# Substitutions in a minibinder against a Megamimivirinae RNase H protein

The target was an RNase H type-1 domain-containing protein from Megamimivirinae.

Target sequence: MILCFCDASFDPKSNIAVIAWKIGNNDIQYEIIHDTNNTRAEIIVLLKILSEINQNQQYIIYTDCASLLSRINSRDKIIQSNYKTRCGKNIKNADLYSQIFNKLQGGIQIKHIDGHLPTRDMNSNNITFSQVDKLARKKLRQYISINYQ

Starting binder sequence: MRELTAAEVRAELRRAARRFPGDAELQDSVRVVLEEMSEAEAERFVRAVNAFREIMETGPPEAYARDFADFVKWVVRRWRARNQ

A model of the two together, with the target as the first chain:
Amino acid sequence: MILCFCDASFDPKSNIAVIAWKIGNNDIQYEIIHDTNNTRAEIIVLLKILSEINQNQQYIIYTDCASLLSRINSRDKIIQSNYKTRCGKNIKNADLYSQIFNKLQGGIQIKHIDGHLPTRDMNSNNITFSQVDKLARKKLRQYISINYQ
Amino acid sequence: MRELTAAEVRAELRRAARRFPGDAELQDSVRVVLEEMSEAEAERFVRAVNAFREIMETGPPEAYARDFADFVKWVVRRWRARNQ
């Protein structure tokens, strides 16, 4: 069983996010995403993990994004509705959810993790998620602070 | 990574423009940096590119090229906002 963690940090003034993720014992990776929002960035980082993992192994991927988990839990219903709302419009981020659903396989579990626990209450998974969260926030601060003036 | 000179930054800008010819905003952004910015603004842009290189880490050359193109567009958007 390989544990993975993903998180995004979003700056609403610039619409820039940093996504960060950890696959097993690999170093934490990160990437800058322009022209996005918080929910979309959280979906993109999950897709990053799904695109990099080995289909022959068992994974648990931790996220703190409740809306993403809600969509994953409704996968069959969303596919049956062809990614449409009752009004006939695409659900938000349908382009990304379709890619995620195509990559989800029986060896992959997506689970919620609480990103707000005080340090004294953290288990090893919470500590690792906190490291991923902190890197995303640090890289975002650094990037948006580049002084062009 | 070693710092790029002003000449090397201009070469990187032209390379980015050639690599993404269908990105109209990038074409305009590169033109702004090369043709509209003052000498002082261009010098600050060179420093910004070197700050970008220091804090960014990319995989394959194509991934870096997209990230650099996005950075250039972001800087020019901010420049335009100040010059309204």
């Amino acid at each position: 069983m390989i544990l993975c963690f993903c998180d995004a940090s979003f700056d609403p003034k610039s619409n820039i996010a940093v996504i960060a993720w950890k696959i097993g014992n690999n170093d934490i990776q990160y990437e800058i995403i322009h022209d996005t929002n918080n929910t979309r960035a959280e979906i993109i980082v999950l897709l990053k993990i799904l695109s990099e993992i080995n289909q022959n192994q068992q994974y648990i991927i931790y996220t703190d994004c409740a809306s993403l988990l809600s969509r994953i839990n409704s996968r069959d219903k969303i596919i049956q509705s062809n990614y449409k709302t009752r009004c006939g419009k695409n659900i938000k981020n349908a382009d990304l959810y379709s890619q995620i659903f195509n990559k989800l396989q029986g060896g992959i579990q997506i689970k919620h993790i609480d990103g707000h626990l005080p340090t004294r209450d953290m288990n090893s998974n919470n500590i690792t998620f906190s490291q991923v969260d902190k890197l995303a926030r640090k890289k975002l601060r650094q990037y948006i602070s580049i002084n062009y003036q | 990574m070693r710092e790029l000179t002003a000449a090397e930054v201009r070469a990187e800008l032209r390379r980015a423009a050639r690599r993404f010819p269908g990105d109209a905003e990038l074409q305009d952004s590169v033109r702004v940096v090369l043709e509209e910015m003052s000498e002082a603004e261009a010098e600050r842009f060179v420093r910004a590119v070197n700050a970008f290189r220091e804090i960014m880490e990319t995989g394959p050359p194509e991934a870096y090229a997209r990230d650099f193109a996005d950075f250039v567009k972001w800087v020019v958007r901010r420049w335009r906002a100040r010059n309204q």

All structures and binding outcomes here were predicted by computer, not measured.

## 1. F45Y, D70E and R82W

After F45Y, D70E and R82W, the binder was predicted to hold the target far more loosely than its parent sequence, the starting design. Binder D70 had rested against target H34, R82 against target Y148 and Q149, and F45 had grazed Y148. The variant could not be placed reliably, leaving the cause unclear, and was dropped.

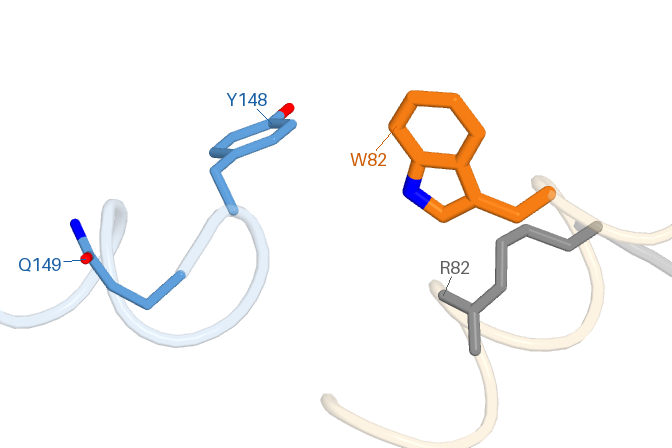
R82W beside target Y148 and Q149, with the old side chain gray, the new one orange and target residues blue. Dashes in these pictures mark polar contacts in a single prediction; only those that persist from model to model count as bonds in the text.

## 2. F71Y

With F71Y, affinity was expected to fall sharply. Binder F71 had packed against target Y143 and I146, and no convincing complex emerged with tyrosine. The added hydroxyl may have been crowded, or costly to bury against this hydrophobic patch. F71 stayed.

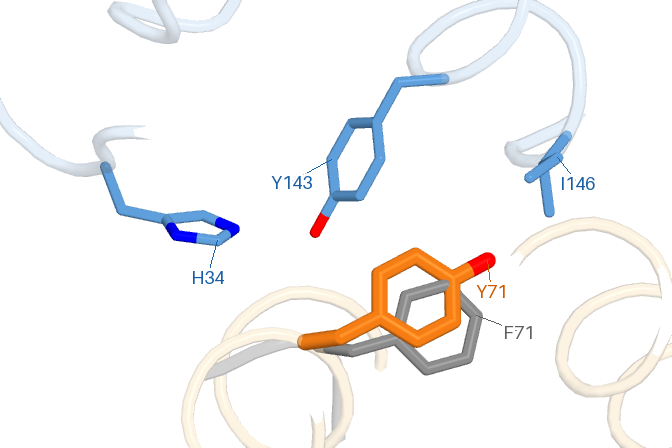
F71Y with target H34, Y143 and I146.

## 3. F45Y, A48L and I55L

As a result of F45Y, A48L and I55L, all in helix 3, much predicted affinity was lost. Binder I55 had nestled against target Q142, Y143 and I146, its backbone hydrogen-bonded to target Y30, while the other two positions made only glancing contact. Leucine's different branching may have fitted poorly, but the substitutions came together and gave no dependable pose. None was kept.

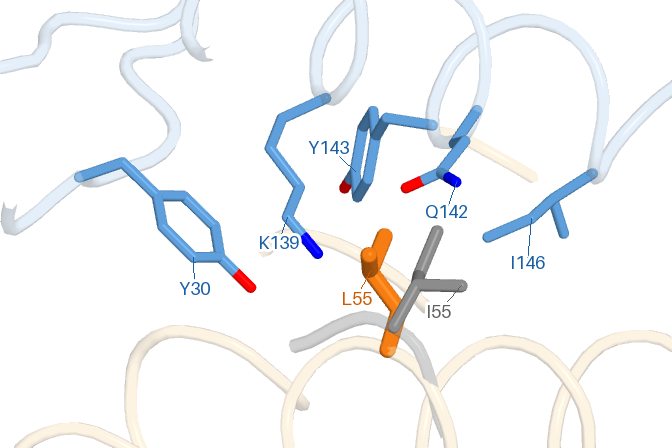
I55L with target Y30, K139, Q142, Y143 and I146.

## 4. D67Q

D67Q greatly stabilized the modelled complex. In helix 4, binder D67 had made no lasting contact, whereas Q67 lay against target E31 and hydrogen-bonded to the backbone of target I32. Glutamine is longer and neutral, so it probably both reached this strand and removed repulsion from E31. This variant became the parent sequence.

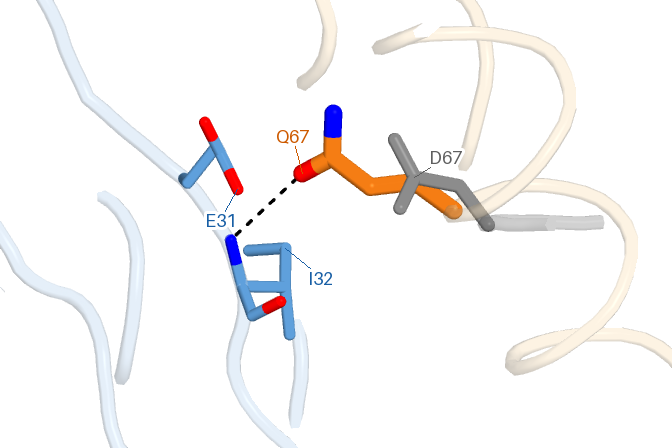
D67Q with target E31 and I32.

## 5. A48K, A51R and A63R

After A48K, A51R and A63R, the binder was predicted to grip more tightly than the parent sequence. Where alanine had made no steady contact, binder R63 in helix 4 packed against target W21 and E31, hydrogen-bonded to Q29 and formed salt bridges with E31 and E52. Binder K48 leaned on target I146, which alanine had only brushed, and hydrogen-bonded to target N147. Binder position 51 kept its I146 contact.

The pose also shifted: binder W74 picked up target N147, while binder R44 let go of target Y148 and Q149. Arginine seems well suited to the acidic patch, but its contribution was not isolated. All three substitutions were carried forward.

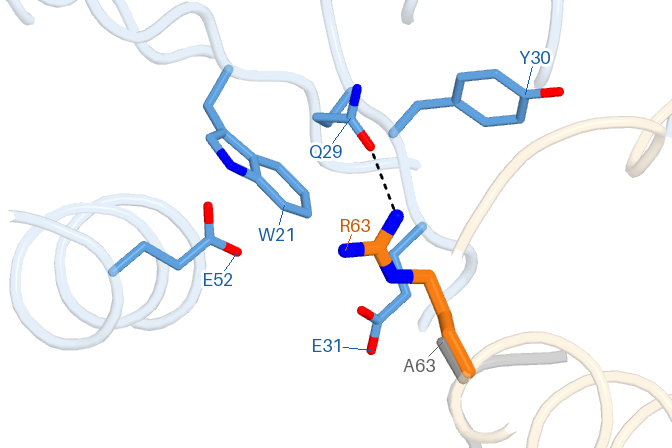
A63R with target W21, Q29, Y30, E31 and E52.

## 6. V75F

With V75F, affinity was expected to decrease. Both side chains at this helix 4 position merely skimmed target N147, but binder K48 and W74 lost their hydrogen bonds to it, with K48 turning to nearby target backbone. The bulkier ring may have disturbed its neighbors, and valine was retained.

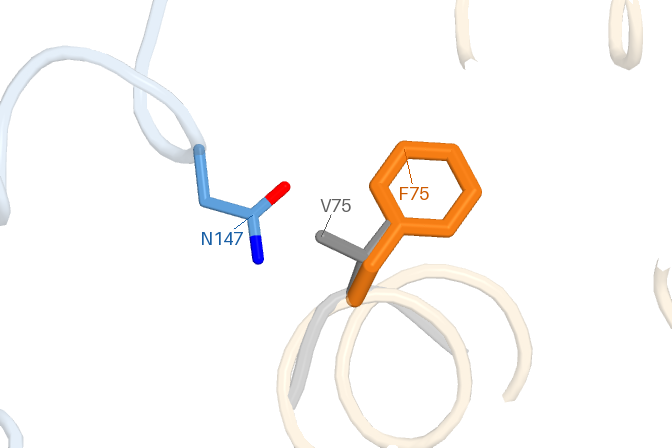
V75F with target N147.

## 7. T58G

As a result of T58G, predicted affinity was neither gained nor lost. Binder T58, in a loop, had only brushed target Y30, so glycine apparently gave up little in losing that contact. The parent sequence stood.

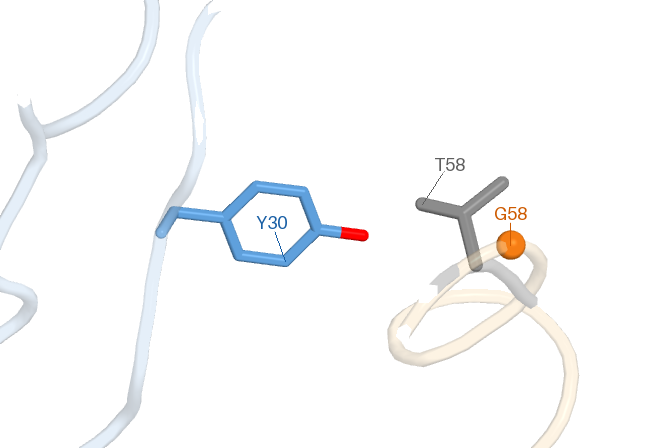
T58G with target Y30.

## 8. D70E

D70E left the modelled complex about as stable as before. Contact with target H34 thinned, and binder R77 lost its salt bridge to target D35, suggesting that neither was essential. The result also hinted that the first variant's trouble lay with F45Y or R82W, although the parent sequence had since changed. D70E was not adopted.

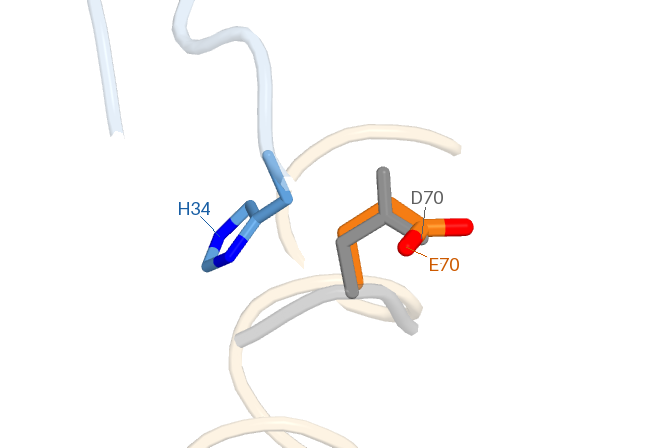
D70E with target H34.

## 9. F71I

After F71I, the computed hold on the target was far looser than that of the parent sequence. Isoleucine scarcely reached target H34 and Y143 and no longer met I146, while binder M56 came away from target I32. Together with F71Y, this suggested a site needing a large, flat, fully nonpolar side chain. F71 remained.

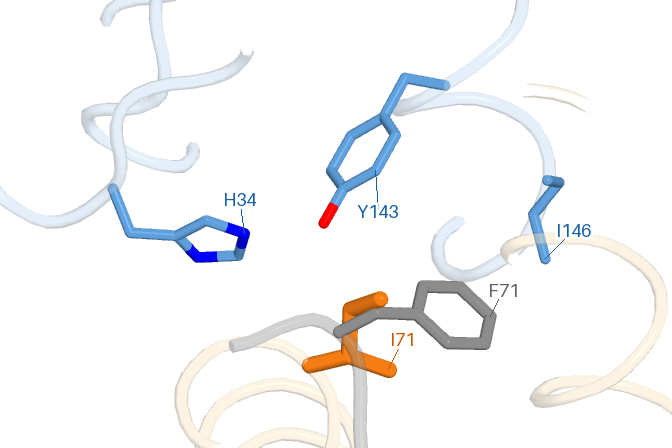
F71I with target H34, Y143 and I146.

## 10. D70L, F71R and V75H

With D70L, F71R and V75H, a steep drop in affinity was predicted. Binder R71 still lay against target Y143 and I146 and added hydrogen bonds to Y143 and N147, while binder L70 and H75 made little or no contact. However, binder W74 lost its packing against target Y143 and I144. The new bonds plausibly could not pay for a charge in a hydrophobic cluster, though the other substitutions may have contributed. The variant was discarded.

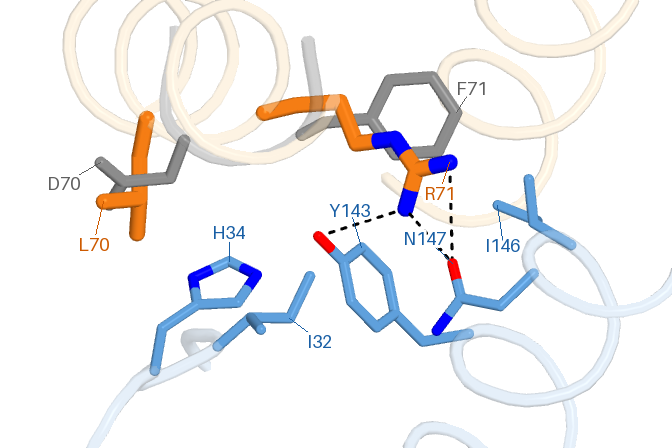
F71R and D70L with target I32, H34, Y143, I146 and N147.

## 11. K48Y, R78Y and R82E

K48Y, R78Y and R82E together cost the binder predicted affinity. The tyrosines preserved packing against target I146, N147 and Y148, but neither reproduced its predecessor's hydrogen bond to N147. Binder position 82 also lost its faint contact there. The missing bonds may explain the decline, and the parent sequence was kept.

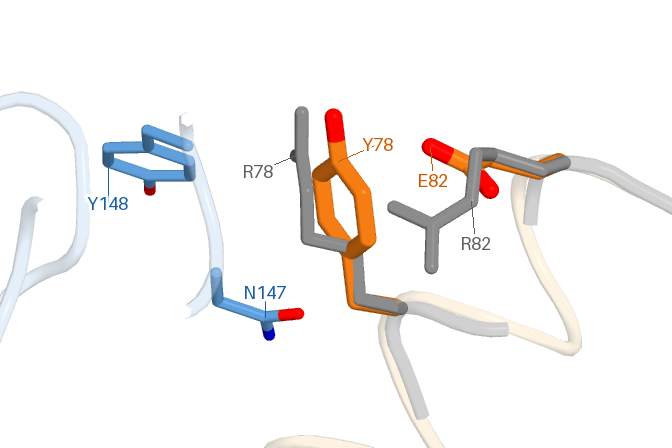
R78Y and R82E with target N147 and Y148.

## 12. R78K

R78K left the predicted stability of the complex essentially unchanged. Lysine, late in helix 4, stayed against target N147 but gave up arginine's hydrogen bond to that residue's backbone and its contact with target Y148. Both therefore looked dispensable. The substitution was not carried forward.

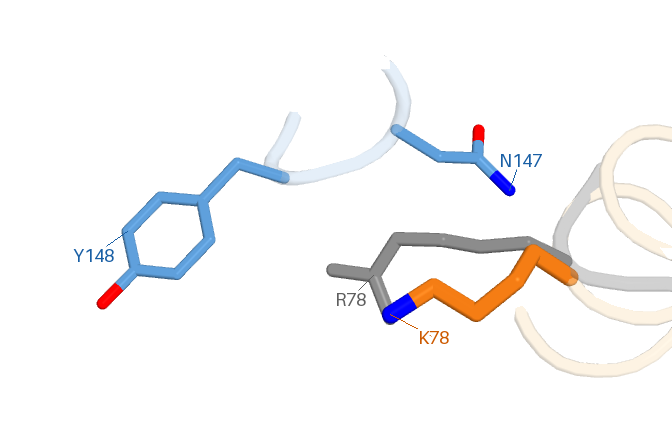
R78K with target N147 and Y148.

## 13. R51W, I55Q and R63L

After R51W, I55Q and R63L, the binder was expected to hold on far more weakly than the parent sequence. Binder W51 spread over target Q142, Y143 and I146, but binder Q55 lost isoleucine's packing and backbone hydrogen bonds. Binder L63 touched target E31 without arginine's salt bridges, and binder Q67 lost target I32. These losses probably outweighed the tryptophan's wider contact, and the variant was set aside.

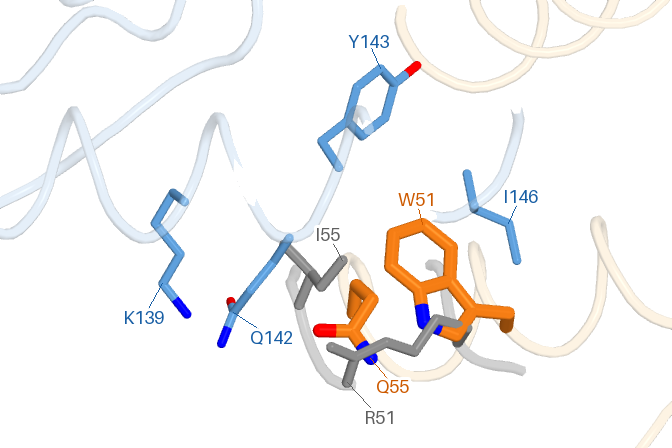
I55Q and R51W with target K139, Q142, Y143 and I146.

## 14. G59V

With G59V, affinity was predicted to increase. Glycine in the loop between helices 3 and 4 had no persistent contact, whereas valine settled against target Y30, probably helping by covering the ring with nonpolar surface. Binder R63 also gained a hydrogen bond to the Y30 backbone, while binder D70 stopped packing against target H34. This variant became the parent sequence.

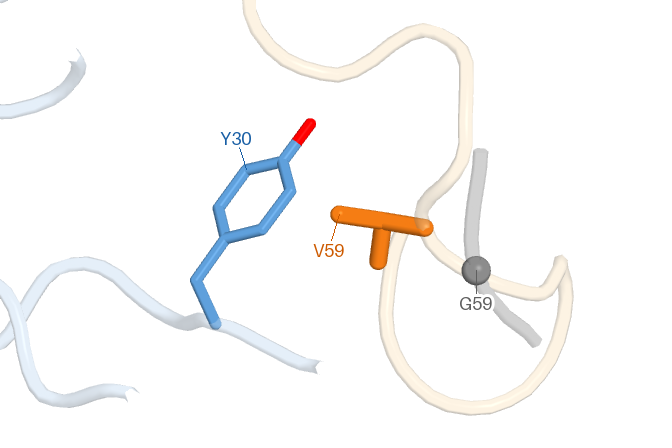
G59V with target Y30.

## 15. R51L

R51L brought no real gain or loss of computed affinity. Leucine in helix 3 kept the contact with target I146 but lacked arginine's hydrogen bond to target S145, suggesting that nonpolar contact sufficed here. R51 stayed.

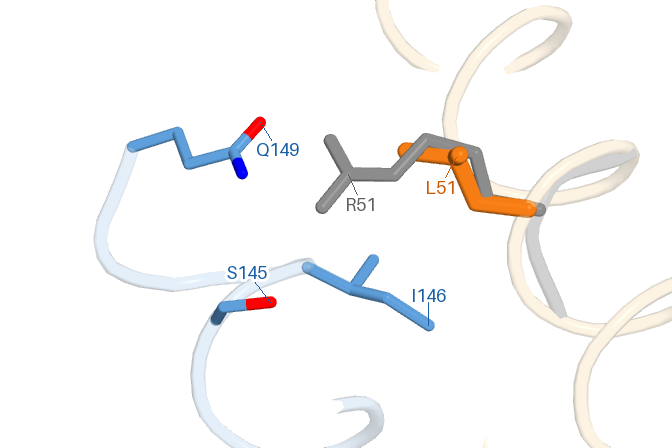
R51L with target S145, I146 and Q149.

## 16. E57M, Q67R and R77W

E57M, Q67R and R77W were predicted to destabilize the complex severely. Binder E57 had grazed target Y30, binder Q67 had engaged target E31 and I32, and binder R77 had paired with target D35. Given the effect of D67Q, losing glutamine was a likely cause, but there was no trustworthy pose to check this against. The parent sequence was retained.

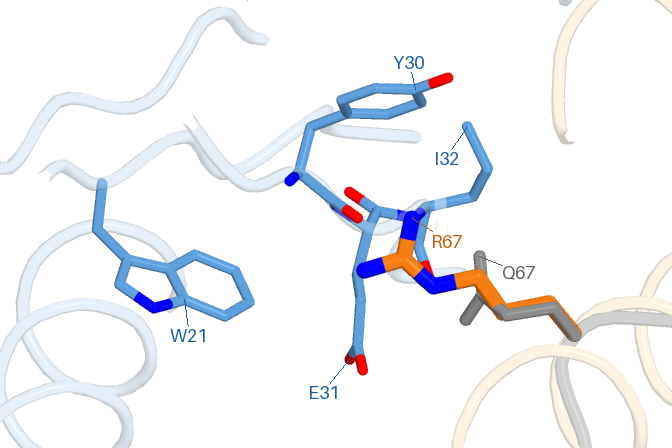
Q67R, laid onto the parent's pose, with target W21, Y30, E31 and I32.

## The best design

The best design was variant 14, carrying A48K, A51R, G59V, A63R and D67Q. It was predicted to bind far better than the start, with a confidently modelled interface.

Final sequence: MRELTAAEVRAELRRAARRFPGDAELQDSVRVVLEEMSEAEAERFVRKVNRFREIMETVPPERYARQFADFVKWVVRRWRARNQ

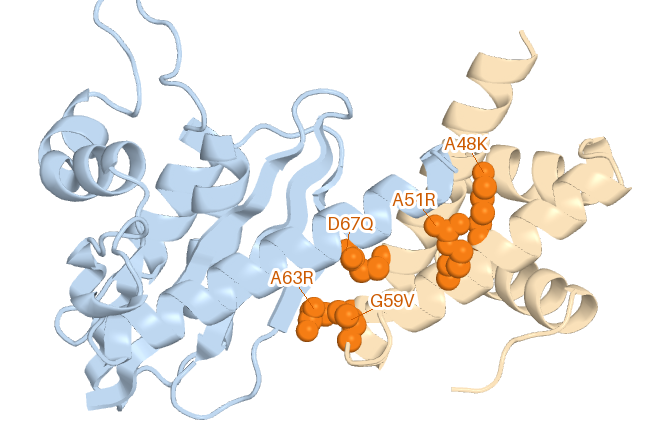
The final complex, with the target pale blue, the binder pale orange and side chains that differ from the start as orange spheres.

## What this target wants from a binder

Against the target helix bearing Y143 and I146, the predictions favored a hydrophobic face made of binder F52, I55, F71 and W74. The evidence was clearest at position 71, where neither tyrosine nor isoleucine could replace phenylalanine.

Along the target strand from Q29 to I32, they favored glutamine at binder position 67 to reach the backbone, and nonpolar valine at 59 against target Y30. Arginine at 63, facing target E31, and lysine at 48, facing target N147, were favored as part of a group.

Binder positions 51, 58, 70 and 78 tolerated the single substitutions tried. The predictions argued against a bulky ring at 75 and, less directly, against a charge at 71, replacing I55, or giving up the polar contacts of R63 and Q67.